# Shaping a helical minibinder against cystatin-B

We began with a 75-residue helical minibinder set against cystatin-B, a cysteine protease inhibitor, from the spiny-rayed fishes (Acanthomorphata).

Target sequence: MANSEMMCGGFGGHKPANEEVQQLCDKVKASVENEKNTTYEVFRAVTYRSQVVAGTNFDIKVHVGGEDHIEIRVFRPLPCHNKEVELTAVDGQKVSSKPILGVPELPQLLLE

Starting binder: SIEKMEMVLKDRFRMVENGEMDEDNFDNALYYIAEGHKALKKKLEEEKPEEVEELERKYEFYKKAMREKFDELQQ

Modelled complex:
């Protein structure tokens, strides 16, 4: 049940990270450090997957030093929503209890 | 508003240009855009019918551009 929902997300295949994905990581780095109760000298995106919803979800594999990696999920809102990107999970643990799809339906956003 | 719709259309086209969309994500993008288009058009027809032509031009332009670019990148 819960596991099938994650597979139904339409996340696409893994791709090498690029500059845009690194910028997403940089924007949420402090939030990740707070969740992990640490600081990272190395925080480099390596690969990612994305899912188009009313916005975009990203699953990002991040190198944090040595042979260590973590996985984070970031939501990037649509530009018309005028909101910041949001960290939604770290290593499979949800960061916010708020349901985050982050958006009402696109129609609602366009009509405001 | 048409301005917000254009912002969404431009953002999704940028993602297509950058090769960020597989077929499933492209289909999802078109679906969400179509839902937004339907709602905005209905509102404009009722409240600002003179703006409907501009909405249709922008929507059709970006929908065609997205399809053409996506198809181009898939070979």
């Amino acid at each position: 049940m819960a596991n099938s929902e994650m597979m139904c997300g339409g996340f696409g295949g893994h791709k090498p990270a690029n500059e845009e994905v690194q910028q997403l990581c940089d924007k949420v780095k402090a939030s990740v450090e707070n969740e992990k109760n640490t600081t990272y000298e190395v925080f480099r995106a390596v690969t990612y997957r994305s899912q188009v919803v009313a916005g975009t979800n990203f699953d990002i594999k991040v190198h944090v030093g040595g042979e260590d990696h973590i996985e984070i999920r970031v939501f990037r809102p649509l530009p018309c929503h005028n909101k910041e990107v949001e960290l939604t999970a770290v290593d499979g643990q949800k960061v916010s209890s708020k349901p985050i799809l982050g958006v009402p339906e696109l129609p609602q956003l366009l009509l405001e | 508003s048409i301005e917000k719709m254009e912002m969404v259309l431009k953002d999704r086209f940028r993602m297509v240009e950058n090769g960020e969309m597989d077929e499933d994500n492209f289909d999802n993008a078109l679906y969400y855009i179509a839902e937004g288009h339907k709602a905005l058009k209905k509102k404009l027809e009722e409240e600002k019918p003179e703006e409907v032509e501009e909405l249709e031009r922008k929507y059709e332009f970006y929908k065609k551009a997205m399809r053409e670019k996506f198809d181009e990148l898939q070979q």

Every structure and outcome here came from computer prediction, and none was confirmed by experiment.

The binder's first helix lay along target L78, P79 and C80, with its R12 reaching the target's V53–G55 loop. The second helix ran from target S50–A54 toward P107 and L111. In each round we compared a variant with the working design, the best so far. Mutations always refer to the binder.

## Around the target's V52–G55 segment

Round one set D22Y against the starting design, and the predicted advantage went to the start. D22, in the loop between the first two helices, had only grazed target G12 and G13. With tyrosine, no reliable binding arrangement emerged, which so faint a contact did not explain.

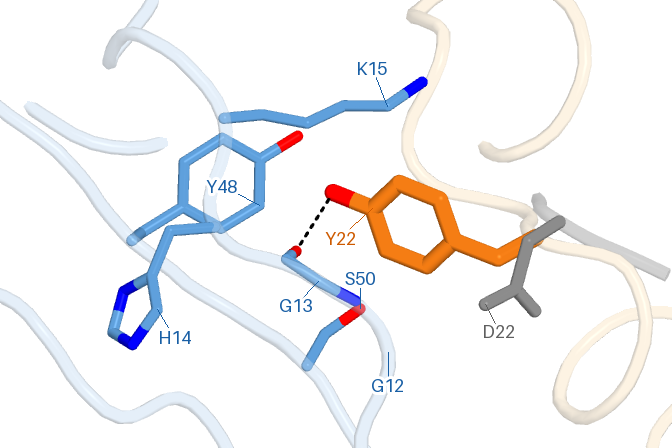
D22Y near target G12, G13 and K15, with the old side chain gray, the new one orange and target residues blue. In every panel, a dashed line is a polar contact in that particular model; only those that persist from model to model count as bonds in the text.

In round two we swapped in R12Y and got a much stronger predicted binder. This first-helix arginine had hydrogen-bonded to target T56 and the backbone of V53 and G55, but sat near the positive R76. Tyrosine kept the V53 bond and packed against V52 and L78, while binder E20 gained a salt bridge to R76. Trading a repelled charge for a ring among hydrophobic residues probably helped. This became the working design.

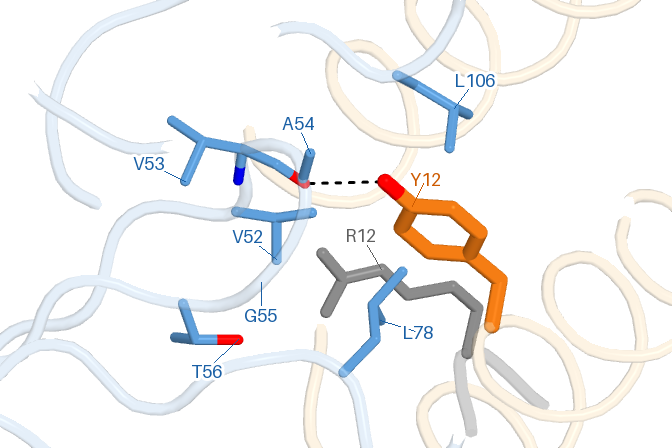
R12Y among target V52, V53, G55, T56 and L78.

Round three's Y12F was predicted to be severely detrimental to binding, and the complex could no longer be modelled with confidence. Phenylalanine lacks only the hydroxyl, so the ring apparently needed its hydrogen bond to target V53.

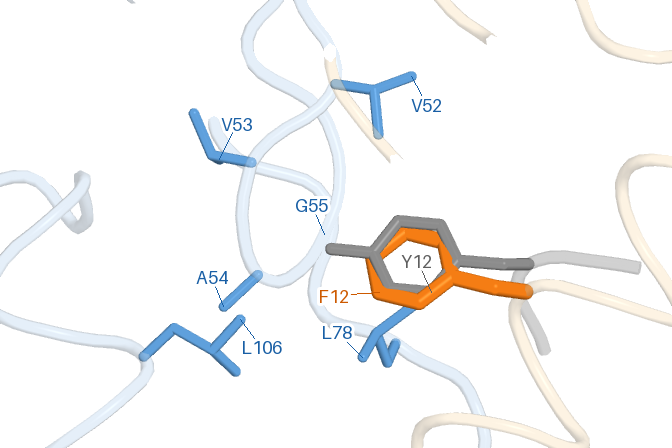
Y12F beside target V52, V53 and L78.

Round four combined M5L, Y12S, M21L and N28D, and predicted affinity fell steeply, leaving no trustworthy pose. M5 had rested on target L110, M21 on V52, and N28 had hydrogen-bonded to the backbone of G9 and V52. Losing the tyrosine was an obvious suspect, though aspartate also cannot donate hydrogen bonds as asparagine does.

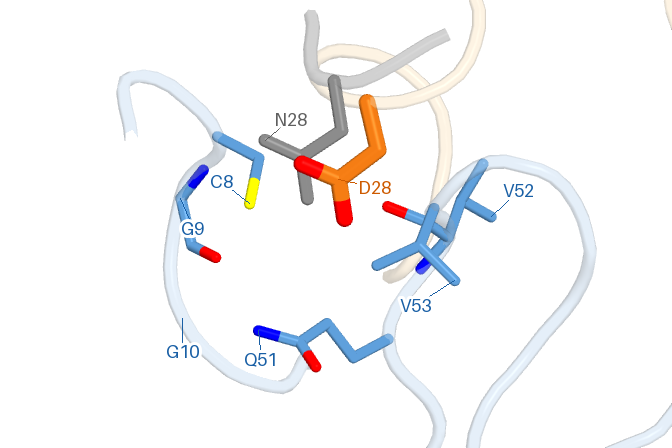
N28D, overlaid on the earlier pose, near target C8, G9 and V52.

Introducing M15G, N25G and K43S in round five sharply lowered predicted affinity and left the docking uncertain. M15 had been peripheral, but second-helix N25 had bonded to the backbone of target S50 and V52, and K43 to that of L111. Lost bonds, or helices loosened by glycine, could have been responsible.

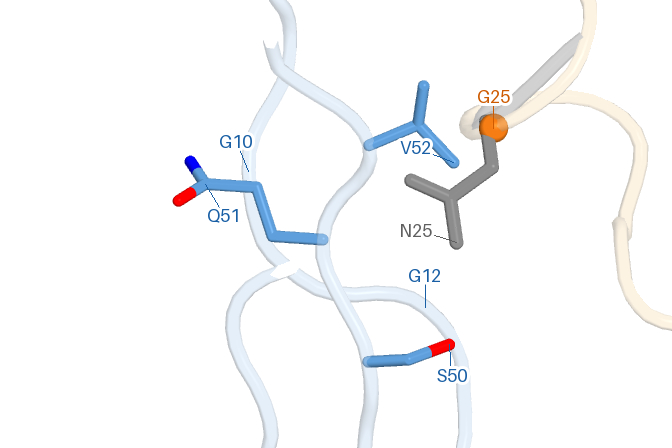
N25G, overlaid on the earlier pose, beside target S50, Q51 and V52.

## Along the two contact helices

Round six matched M7A, E17K, I33S and E60D against the working design, which came out ahead in predicted binding. Alanine at 7 still touched target C80, and the other positions made little or no contact. Binder N28 lost its bond to the V52 backbone, but no single mutation could be blamed.

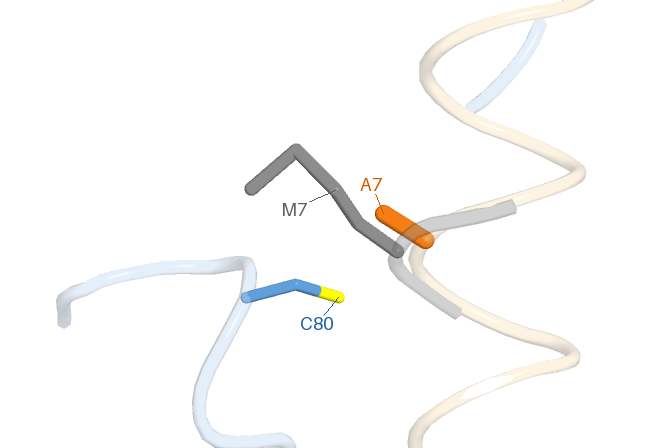
M7A next to target C80.

With K4G, M5F, A39I and E45Q swapped in for round seven, the binder was predicted to be far weaker and had no convincing placement. M5 and A39 had sat against target L110 and P107, while K4 and E45 contributed little contact. Bulkier side chains may have crowded the target's tail.

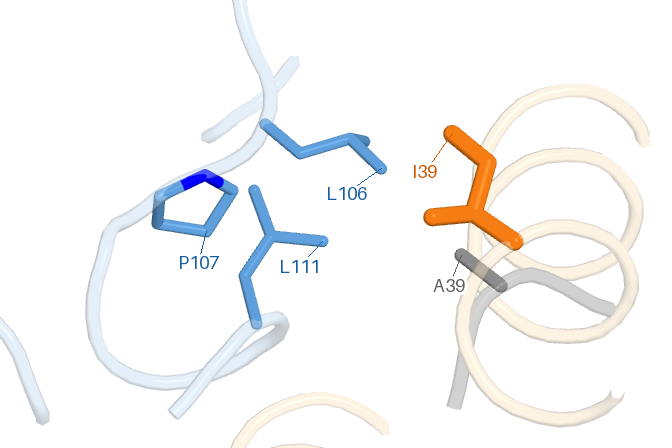
A39I near target L106, P107 and L111.

For predicted binding, round eight's D11P, Y12G, E20R and I33M were highly detrimental, and no dependable pose remained. Proline and glycine side by side probably disrupted the first helix where it had met target P79, C80 and V52. Arginine at 20 also reversed the charge that had paired with target R76.

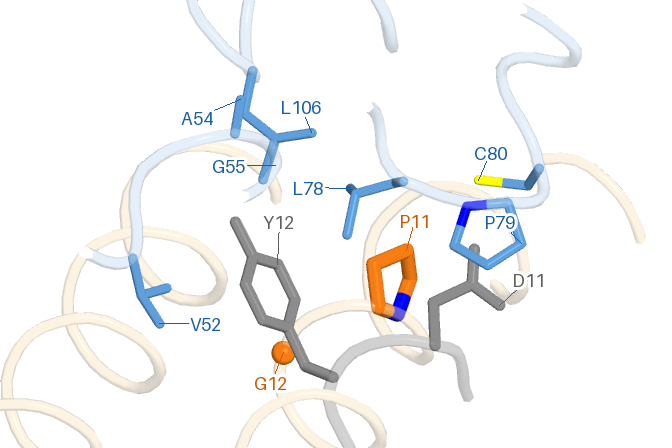
Y12G and D11P, overlaid on the earlier pose, near target V52, L78, P79 and C80.

Round nine brought E17K, E20T, Y31M and Y32I, and predicted affinity went up. Binder E20 had paired with target R76 but lay near the target's own E20; threonine shed both interactions and made a backbone hydrogen bond to K15. Binder R14 gained a salt bridge with target E20. On the second helix, isoleucine at 32 kept target V53 and L106 and exchanged A54 for V52, while position 31 let go of target M7. K17 made no lasting contact. Less repulsion and a better hydrophobic fit were both plausible, and we carried all four mutations forward.

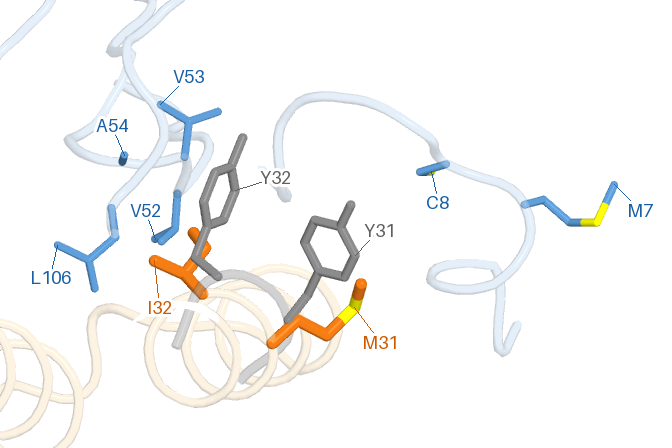
Y32I and Y31M near target M7, V52, V53 and L106.

Introducing S1T, E23N and A39K in round ten greatly reduced predicted affinity. Position 1 kept its backbone bond to target L110, position 39 still met P107, and 23 stayed off the interface. Lysine may have suited that nonpolar patch poorly, but the visible losses lay elsewhere, including binder R14's salt bridge.

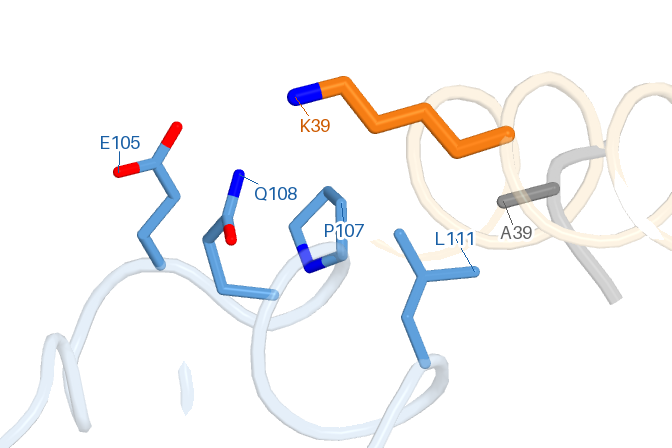
A39K near target E105, P107 and L111.

## The connecting loop and the central patch

Round eleven put M21D up against the working design, which won the predicted comparison by a wide margin. This loop methionine had only brushed target K15 and V52, yet with aspartate the binder could not be placed reliably. Perhaps a charge was unwelcome near V52, or the methionine supported the loop's shape.

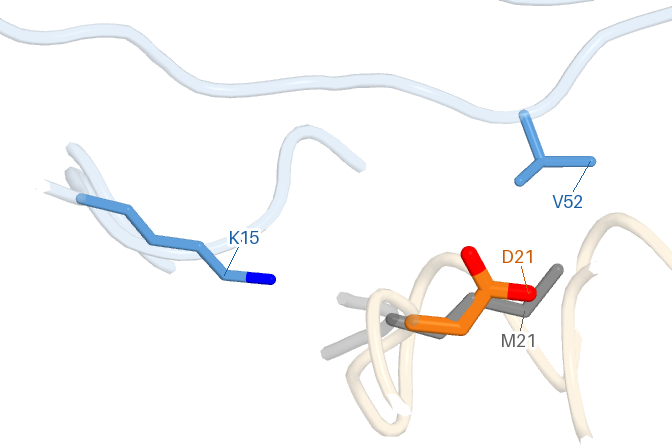
M21D beside target K15 and V52.

We swapped in S1N, Y12H, D22E and E35Q for round twelve and ended up with a far weaker predicted binder, its position unresolved. S1 had bonded to target L110, E35 had leaned on P107, and D22 was marginal. Histidine, shorter and more polar than tyrosine, may have failed to bridge V52, L78 and the V53 backbone, though it was not tested alone.

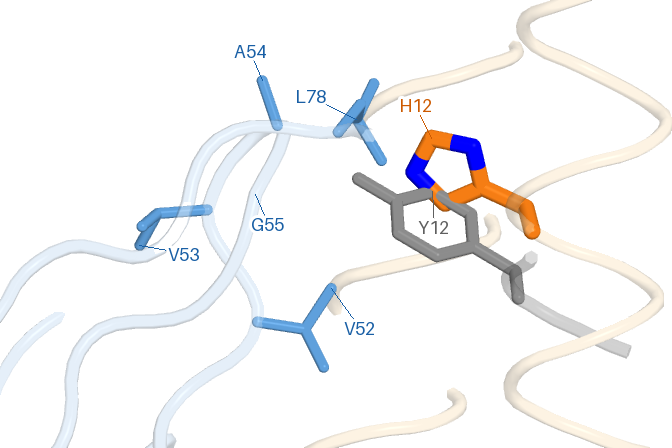
Y12H facing target V52, V53 and L78.

Round thirteen's Y12Q, E23D and K43S were computed to be strongly detrimental to binding. Glutamine scarcely reached target V52 and L78 and lacked the V53 bond. Serine at 43 likewise lost the bond and most of the packing at L111, while 23 remained out of contact. A new salt bridge from binder D11 to target R76 evidently did not compensate.

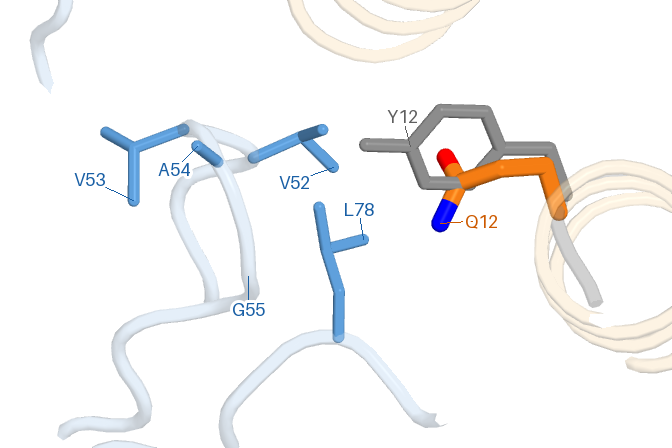
Y12Q facing target V52, V53 and L78.

## The target's tail and the R76 edge

Round fourteen tried K43R, and predicted affinity stayed about level. Arginine, late in the second helix, packed on target L111 without lysine's backbone hydrogen bond, suggesting that a long side chain mattered more than that bond. We kept the working design.

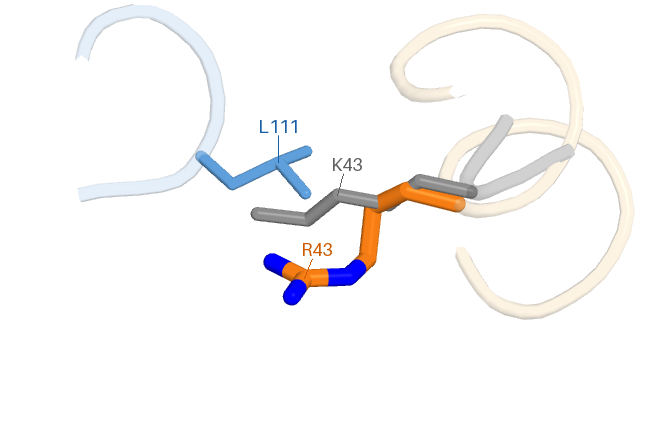
K43R against target L111.

Introducing D11E, D24G and K43R in round fifteen raised predicted affinity. Glutamate at 11 kept aspartate's packing on target P79 and, one carbon longer, formed a salt bridge with R76. Position 24 had no steady contact before or after, and R43 again lay on L111. Since K43R alone had been neutral, the bridge was the likeliest explanation, although D24G could not be excluded. All three entered the working design.

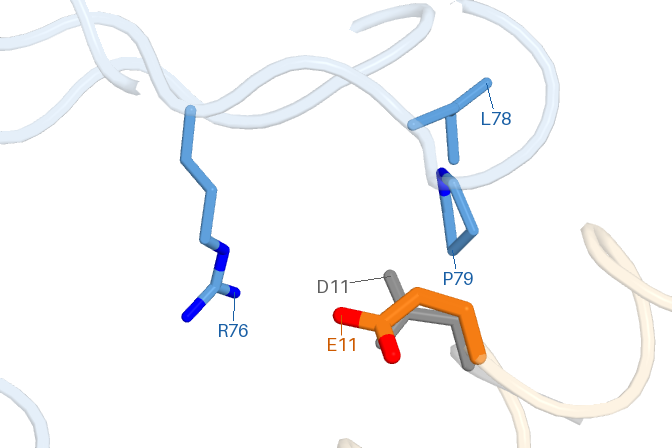
D11E near target R76, L78 and P79.

Round sixteen weighed E11D, N18R and I33T against that design, and the prediction heavily favored the working design. Aspartate gave up the R76 salt bridge and contacted target C80 instead. Arginine at 18, where asparagine had hardly touched the target, paired with target E20 but brought positive charge near R76. Position 33 lost its faint contact with L106, and binder S1 and M5 slipped off L110. Poorer charge matching at R76 may have contributed.

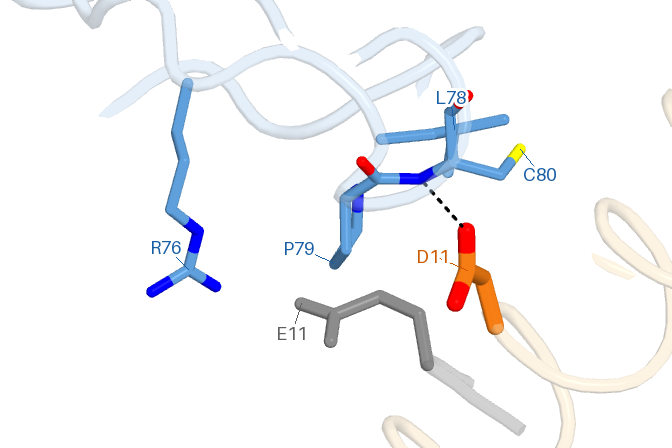
E11D near target R76, P79 and C80.

Swapping in M5A, R14F and L40Y in round seventeen gave a much weaker predicted binder with no credible pose. Alanine shortened the side chain that had covered target L110, and phenylalanine removed the partner of target E20. Tyrosine added bulk where L40 had skimmed L110 and L111. Any of these could have done the damage.

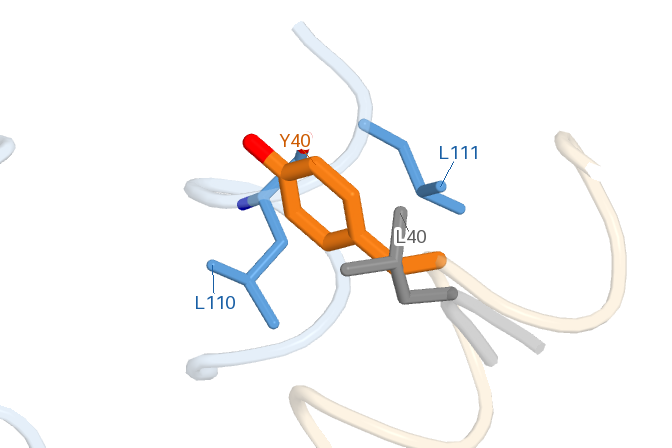
L40Y, overlaid on the earlier pose, near target L110 and L111.

## The interface as a whole

The best design came from round fifteen and carried D11E, R12Y, E17K, E20T, D24G, Y31M, Y32I and K43R. It was predicted to bind far better than the start, with a confidently modelled interface.

Final binder: SIEKMEMVLKEYFRMVKNGTMDEGNFDNALMIIAEGHKALKKRLEEEKPEEVEELERKYEFYKKAMREKFDELQQ

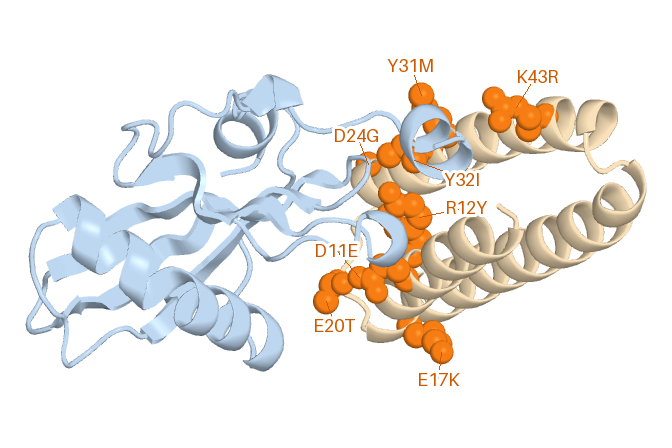
The final complex, with the target pale blue, the binder pale orange and the changed side chains as orange spheres.

Above all, the predictions favored tyrosine at binder position 12, packing on target V52 and L78 while hydrogen-bonding to the V53 backbone. Around it they favored nonpolar side chains: M5 on target L110, V8 on L78, C80 and L106, I32 on V52, V53 and L106, and a small A39 on P107. The polar contacts they retained were N25 to the target's S50 and V52 backbone, E11 to target R76, and R14 to target E20, with a long lysine or arginine at 43 against L111. Most of these preferences rested on combined mutations and were less certain than the tyrosine.

The predictions argued against replacing that tyrosine, even with phenylalanine, and against aspartate at 21 or tyrosine at 22. More tentatively, they disfavored bulk at 39, serine at 43, proline or glycine in the middle of the first helix, and added positive charge near target R76.